# Designing a nanobody against a PTS EIIA type-4 domain

How do you grip a surface where greasy helical side chains sit right beside polar loops? Burying the former is favorable, but any polar group covered along the way loses its water and needs a new hydrogen-bond partner. That is the problem at this site on a PTS EIIA type-4 domain-containing protein from *Lentilactobacillus*.

Target: MISIIVGTHGNFGVELVKSAEMIFGKQDQVTSVAMAGSDSLDVVKEKFTTAINQYSNENQVLLLTDLFGGTPFNVCAQIVATDSKRFELVAGVNLGMVLESFTSLNMDVHELADHLVSSGQQAIRKFEMPKDEEDDLI

Starting nanobody: QVQLQESGGGLVQAGGSLRLSCAASGNVDDSTYRGWYRQAPGKEREFVAGIVKDRIKYADSVKGRFTISRDNAKNTVYLQMNSLKPEDTAVYYCAALLFSEMTLYWGQGTQVTVSS

Here is the predicted structure of the unmutated complex.
């Protein structure tokens, strides 16, 4: 069983989880961590530790963050270093990644992370005008 | 490209039952998220029920009364609505989310009216 923590600068992760739940309904295995502008690195680490401790230590934990190299990311990397079998970390979270993670909570967390990197990148598409209605029918 | 068509809506007395169907054309399977939503006049569209793989979720307002199910052979998802109440009156929409393209598809909606 995987538990998910979305940790971001400000309330971005809070709102991502809310948006995902508008689509899939309320989820019990997801929480968010918001780094406030005044938070020290130690405060951010405590917020993540508190969120992790709400889940069974038999659950693997997927840590999803915004910017690679930001404070939420760096704190999460330290957490992964403490137990790399239990924890996994992906930066660059988007709504599709959060939604898809809800469908695969029984996977191995490291396999799920690899999948979400691929699918998250594929979800980013530039709109292109249709060339021809007849081509669209083929 | 996925097209969705709802059917089974109509007028029913309170306490009655209806079964909605959402037939999908195109490339869907059990890893495709399928959901039901409803919108009453003057209100926001709200989640009712969803299914993906072996996972099912219901809104609290319909738990115990509504059942979502899937027939993969027909590419069809059903919403069995029992013990209907006037507050269930709404246009019901089905949706599919294909994770391979992160695209959300919507049906056209079907009206459900529950009279007292």
């Amino acid at each position: 069983m995987i538990s998910i923590i979305v940790g971001t600068h400000g309330n971005f992760g809070v709102e991502l989880v809310k948006s995902a739940e508008m689509i899939f309904g309320k989820q019990d295995q997801v929480t968010s961590v918001a780094m406030a502008g005044s938070d020290s690195l130690d405060v951010v680490k405590e917020k993540f530790t508190t969120a992790i401790n709400q889940y069974s230590n038999e659950n693997q934990v997927l840590l999803l963050t915004d910017l690679f190299g930001g404070t939420p990311f760096n704190v999460c990397a330290q957490i992964v270093a403490t137990d790399s079998k239990r924890f996994e970390l992906v930066a660059g979270v988007n709504l599709g990644m959060v939604l898809e993670s809800f469908t695969s909570l029984n996977m191995d967390v490291h396999e799920l992370a690899d999948h979400l990197v691929s699918s998250g990148q594929q979800a980013i598409r530039k709109f292109e005008m249709p060339k021809d209605e007849e081509d669209d029918l083929i | 490209q996925v097209q969705l068509q709802e059917s089974g809506g109509g007028l029913v007395q309170a306490g009655g039952s209806l079964r909605l169907s959402c037939a999908a054309s195109g490339n869907v399977d059990d890893s495709t998220y399928r959901g039901w939503y409803r919108q009453a006049p003057g209100k926001e569209r709200e989640f009712v029920a969803g299914i993906v793989k072996d996972r099912i979720k219901y809104a609290d307002s319909v738990k115990g009364r509504f059942t979502i199910s899937r027939d993969n052979a027909k590419n069809t998802v059903y919403l069995q609505m029992n013990s209907l109440k006037p507050e269930d009156t709404a246009v019901y929409y089905c949706a599919a989310l294909l994770f391979s393209e992160m695209t959300l598809y919507w049906g056209q909606g079907t009206q459900v009216t529950v009279s007292s």

Every structure here is predicted, and every effect on binding is computed from those models rather than measured. Nanobody numbering is sequential, with no antibody scheme applied.

At the start, the binder's Y33, Y37 and F47 gather around target I23 and F24. CDR2 meets the target's F102–L105 stretch, while CDR3 reaches from target F24 and L99 across to R125. Each candidate mutates the reference, meaning the best design so far.

## Y33K and V52A

With Y33K in CDR1 and V52A in CDR2, predicted binding is much weaker. Y33 lies against target F24 and hydrogen-bonds to the I23 backbone, while V52 touches target T103. The candidate has no reliable pose. A charge beside F24 or lost bulk at 52 could be responsible.

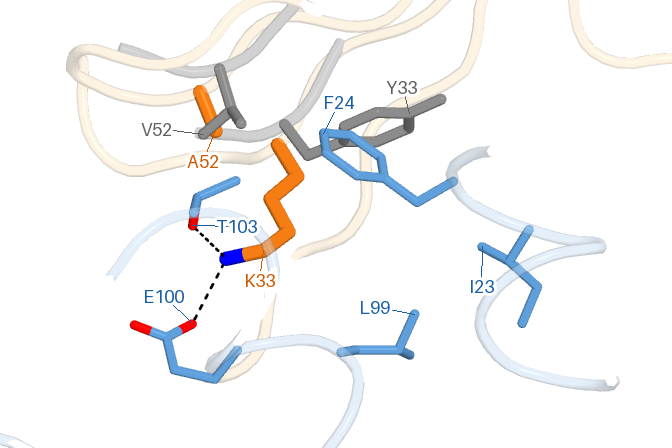
Y33K and V52A near target I23, F24 and T103, with old side chains gray, new ones orange and target residues blue. Here and below, any dashes link polar atoms that lie close in one sampled model; the description keeps to bonds found in a majority of the models.

## L97V and F99G

Shrinking two CDR3 residues with L97V and F99G weakens predicted binding sharply. Both originals contact target F24 and L99, and the phenylalanine also covers target E100 and T103. No dependable complex emerges, plausibly because so much nonpolar surface disappears at once.

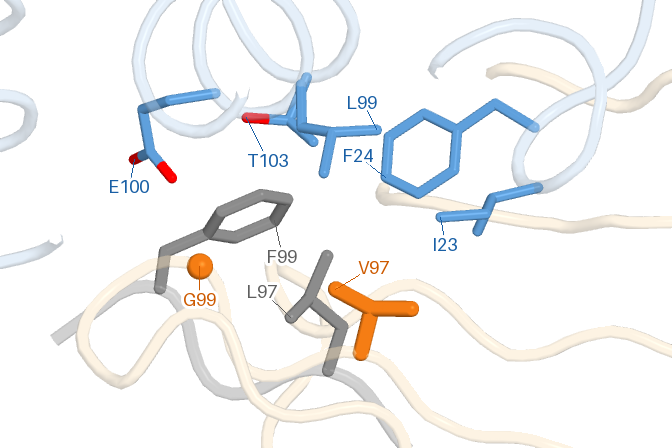
L97V and F99G beside target F24, L99, E100 and T103.

## Y33N and T103S

Y33N plus T103S in CDR3 gives far weaker predicted binding. Asparagine lacks the ring that covers target F24. Serine keeps a hydroxyl like the one the binder's T103 offers target R125, so it looks the milder mutation, but without a trustworthy pose neither can be singled out.

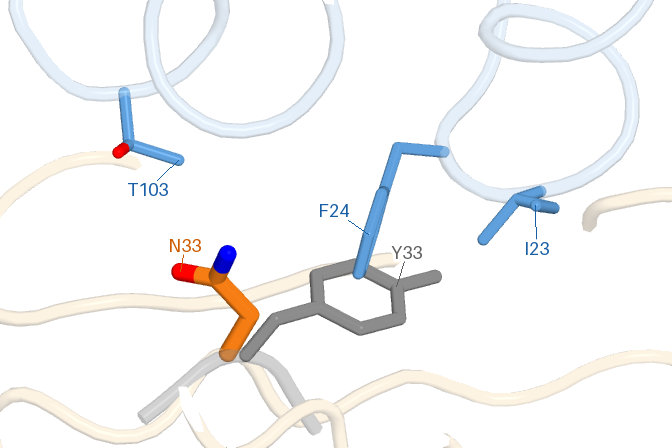
Y33N near target I23, F24 and T103.

## F99W and S100F

Predicted binding is much weaker with F99W and S100F. The binder's F99 already fits against target F24, L99, E100 and T103, while S100 only grazes Q122. Two larger neighbors may crowd CDR3, although the model cannot place this candidate well enough to tell.

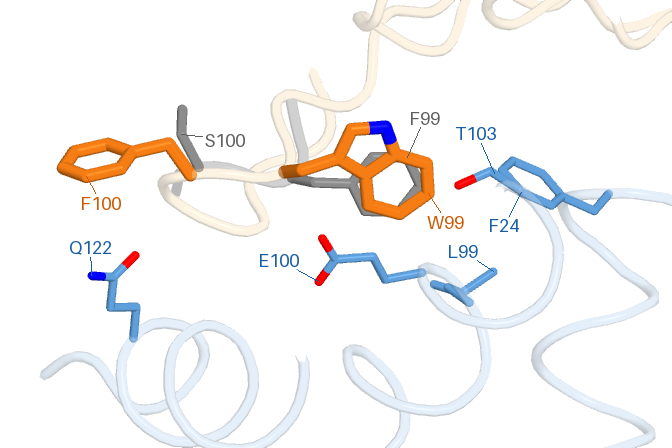
F99W and S100F with target F24, L99, E100, T103 and Q122.

## R55H and L97M

Combining R55H in CDR2 with L97M makes predicted binding weaker. R55 stretches along target F102, T103 and L105 and hydrogen-bonds to the F102 backbone, whereas the shorter histidine hardly reaches. M97 keeps target F24 but loses L99, and the bond from binder K53 to target S104 also goes. Either mutation could contribute.

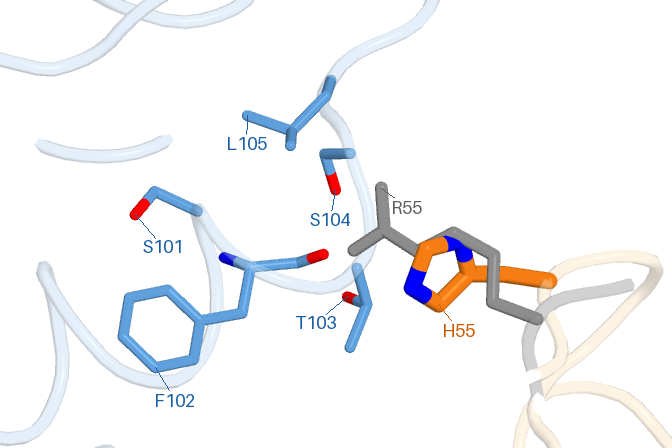
R55H beside target F102, T103 and L105.

## K53R and M102W

K53R in CDR2 and M102W in CDR3 yield weaker predicted binding. Arginine exchanges lysine's bond to target S104 for one to the T103 backbone. Tryptophan keeps methionine's contacts with target G96 and A123, adds L99, E100, S119 and Q122, and bonds to the S119 backbone. The contacts don't readily explain the decline, so a larger footprint is no guarantee.

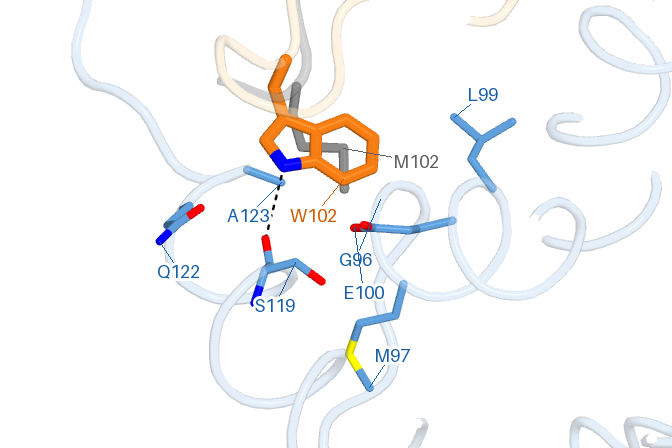
M102W among target G96, L99, E100, S119, Q122 and A123.

## Y33D

On its own, Y33D leaves predicted binding much weaker. The ring against target F24 and the hydroxyl available to the I23 backbone give way to a short carboxylate, and no credible pose remains. A charge is probably costly to bury in such greasy surroundings.

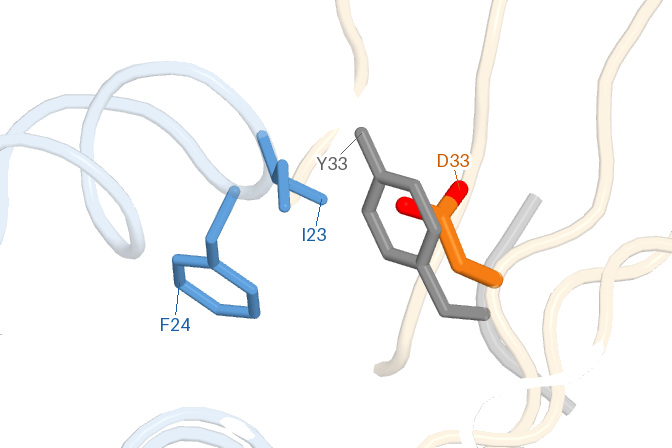
Y33D next to target I23 and F24.

## S100D

Predicted binding is essentially unchanged by S100D. Serine and aspartate both just brush target Q122, so this CDR3 position can probably keep a charge in water. The starting design remains the reference.

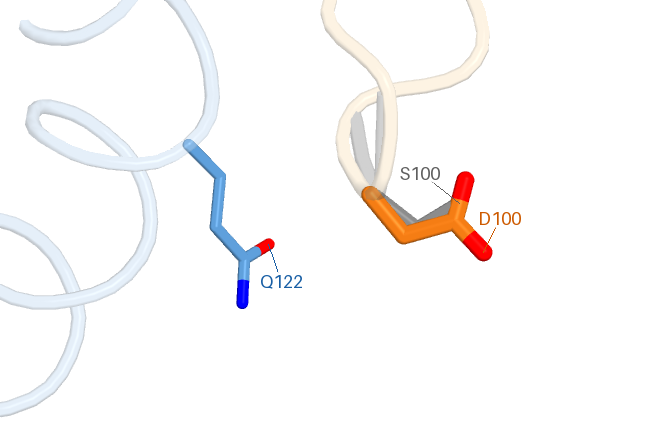
S100D near target Q122.

## V52M

V52M weakens predicted binding. Methionine keeps valine's contact with target T103 and extends to F24, but neighboring binder K53 loses its bond to target S104. The longer side chain may nudge CDR2 out of position.

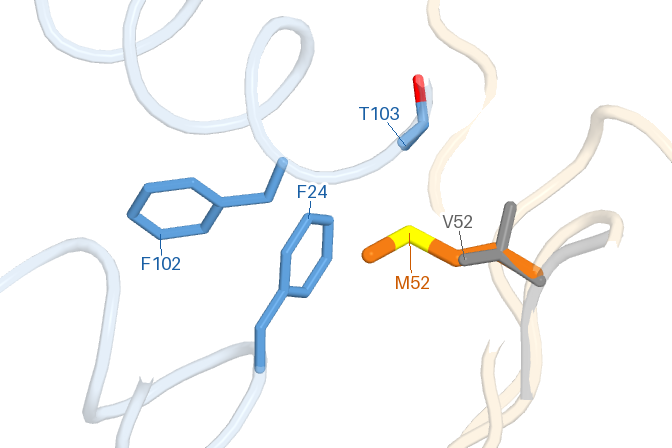
V52M with target F24, F102 and T103.

## I56T and K57N

The CDR2 pair I56T and K57N gives stronger predicted binding. K57 only skims target F24, K26 and Q27, whereas asparagine hydrogen-bonds to the backbone of F24 and K26. A compact amide suits exposed backbone because it can both donate and accept. Position 56 has no steady contact before or after, so N57 is the likelier cause, though it isn't tested alone. Both mutations enter the reference.

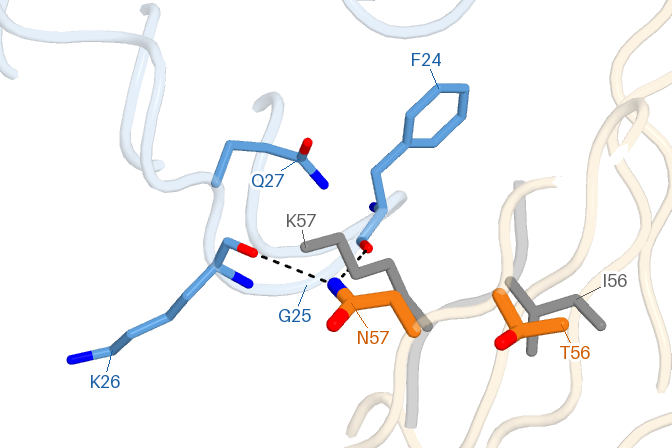
K57N and I56T with target F24, G25, K26 and Q27.

## E101L

E101L in CDR3 makes little difference to predicted binding. In this reference, the glutamate only grazes target R125, while leucine bonds to it through its own backbone. Any side chain offers that same backbone, which may explain the indifference. E101 stays.

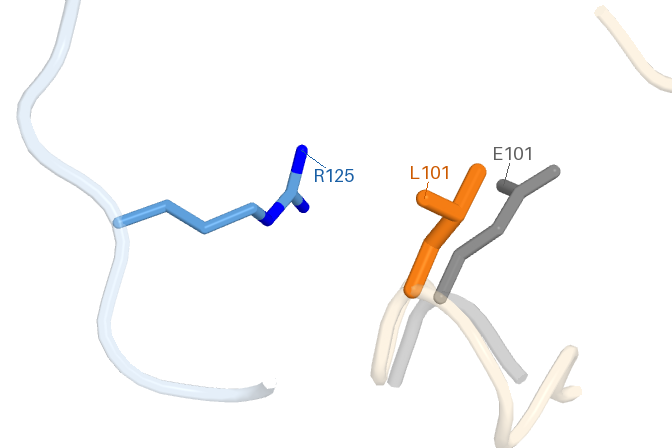
E101L beside target R125.

## N57M and L97P

Predicted binding becomes far weaker with N57M and L97P, and the pose is uncertain. Methionine cannot replace asparagine's bonds to the target's F24 and K26 backbone. Proline removes leucine's reach toward target F24 and L99 and may distort the base of CDR3.

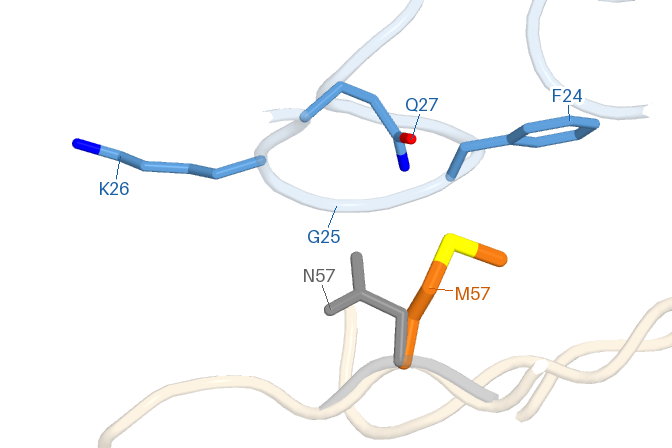
N57M laid onto the earlier design's pose, near target F24, G25, K26 and Q27.

## Y33M and L97V

Together, Y33M and L97V strengthen predicted binding. Methionine gives up tyrosine's bond to the target I23 backbone but touches both F24 and L99, while V97 keeps only target L99. Binder F99 also leaves target F24, yet V52 and N57 now rest against it and F47 gains target I23.

This looks like a joint repacking, and both mutations carry forward. It also shows that valine at 97 is acceptable in at least one setting, which casts suspicion on F99G in the earlier pair.

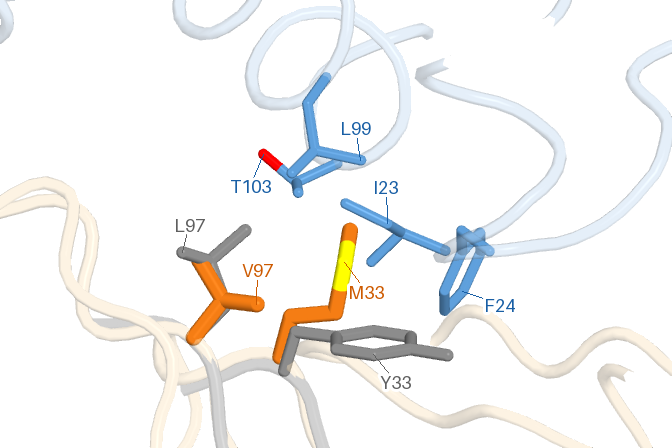
Y33M and L97V around target I23, F24 and L99.

## M33L

M33L makes predicted binding stronger again and becomes the reference. Leucine retains target F24 and L99 and adds I23. Binder R55 also gains target F24, and M102 gains target E100. A branched, less flexible side chain probably fills this hydrophobic patch more snugly.

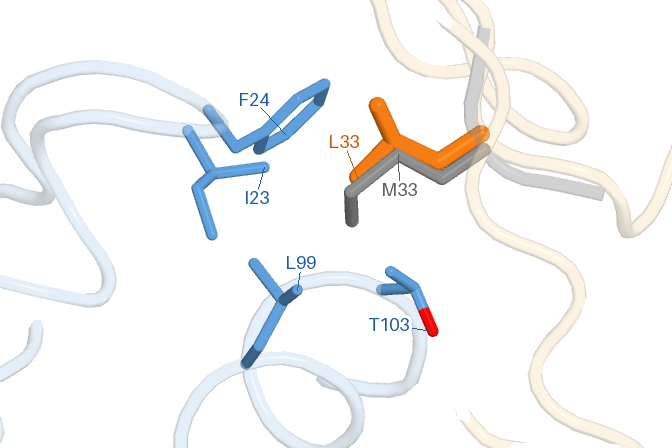
M33L against target I23, F24 and L99.

## V52M with L33 in place

In this background, V52M gives weaker predicted binding. Methionine adds target F102 to valine's F24 and T103 contacts, but the bond from binder K53 to target S104 disappears again, as does M102's contact with target E100. The repeat suggests that extra length here disturbs its neighbors.

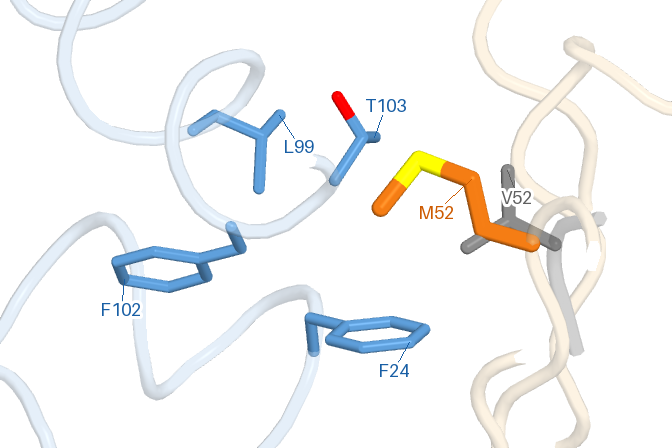
V52M near target F24, F102 and T103.

## L33Y

Restoring tyrosine with L33Y makes predicted binding much weaker. The hydrogen bond to the target I23 backbone returns, but packing at 33 narrows from I23, F24 and L99 to F24 alone. Binder F47 loses target I23, and R55 and N57 lose F24. Alongside V97, close nonpolar fit appears to be worth more than that bond.

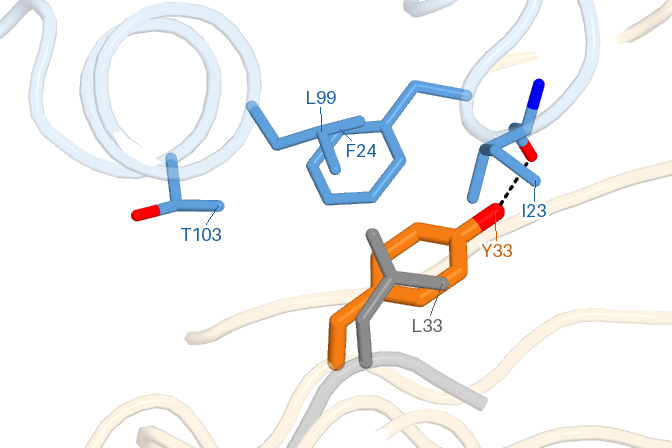
L33Y beside target I23, F24 and L99.

## I51W and N57F

With I51W and N57F in CDR2, predicted binding is far weaker. I51 just brushes target F24, and tryptophan finds no lasting contact. F57 touches target F24 and Q27 but forfeits asparagine's backbone bonds. Binder L33 loses target I23 and L99, and F47 loses I23, suggesting that one or both rings disturb the central packing.

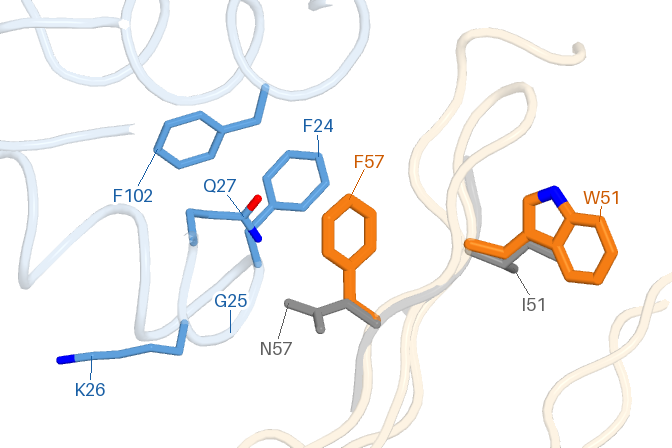
N57F and I51W with target F24, G25, K26 and Q27.

## L33R and T103Q

L33R with T103Q greatly weakens predicted binding, leaving no convincing pose. Arginine brings a charge to where leucine meets target I23, F24 and L99, and glutamine replaces the threonine that bonds to target R125. The result fits the other charged substitutions at 33, though T103Q may share responsibility.

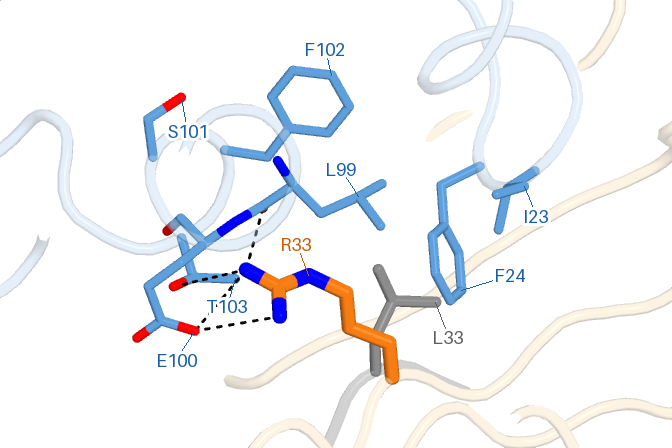
L33R near target I23, F24 and L99.

## The best design and what the target wants

The best design is the M33L candidate, which differs from the start by Y33L, I56T, K57N and L97V. Its interface is modelled with confidence, and its predicted binding is much stronger than the starting nanobody's.

Final nanobody: QVQLQESGGGLVQAGGSLRLSCAASGNVDDSTLRGWYRQAPGKEREFVAGIVKDRTNYADSVKGRFTISRDNAKNTVYLQMNSLKPEDTAVYYCAAVLFSEMTLYWGQGTQVTVSS

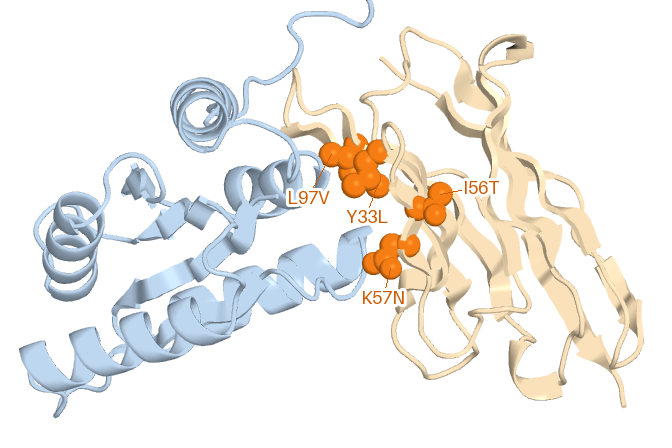
The whole final complex, with the target pale blue, the binder pale orange and side chains that differ from the start as orange spheres.

The predictions favor a closely fitted nonpolar center over target I23, F24 and L99. The clearest preference is leucine at binder position 33, accompanied by V97, compact V52 and aromatic F47 and F99. Binder M102 extends the coverage to target G96, E100, S119 and A123.

Around that center, the models favor hydrogen-bonding side chains with suitable reach. Binder N57 meets the target's F24 and K26 backbone, Y37 the I23 backbone, K53 S104, and R55 both Q27 and the F102 backbone. The binder's T103 anchors target R125. These roles rest on contacts and paired mutations, so they are less certain. Binder positions 100 and 101 each tolerate the single substitution tried.

The predictions argue against charge at 33, tyrosine there alongside V97, and methionine at 52. More tentatively, they discourage removing the ring at 99, replacing the amide at 57 with a hydrophobe, or adding bulky aromatics simply to touch more of the target.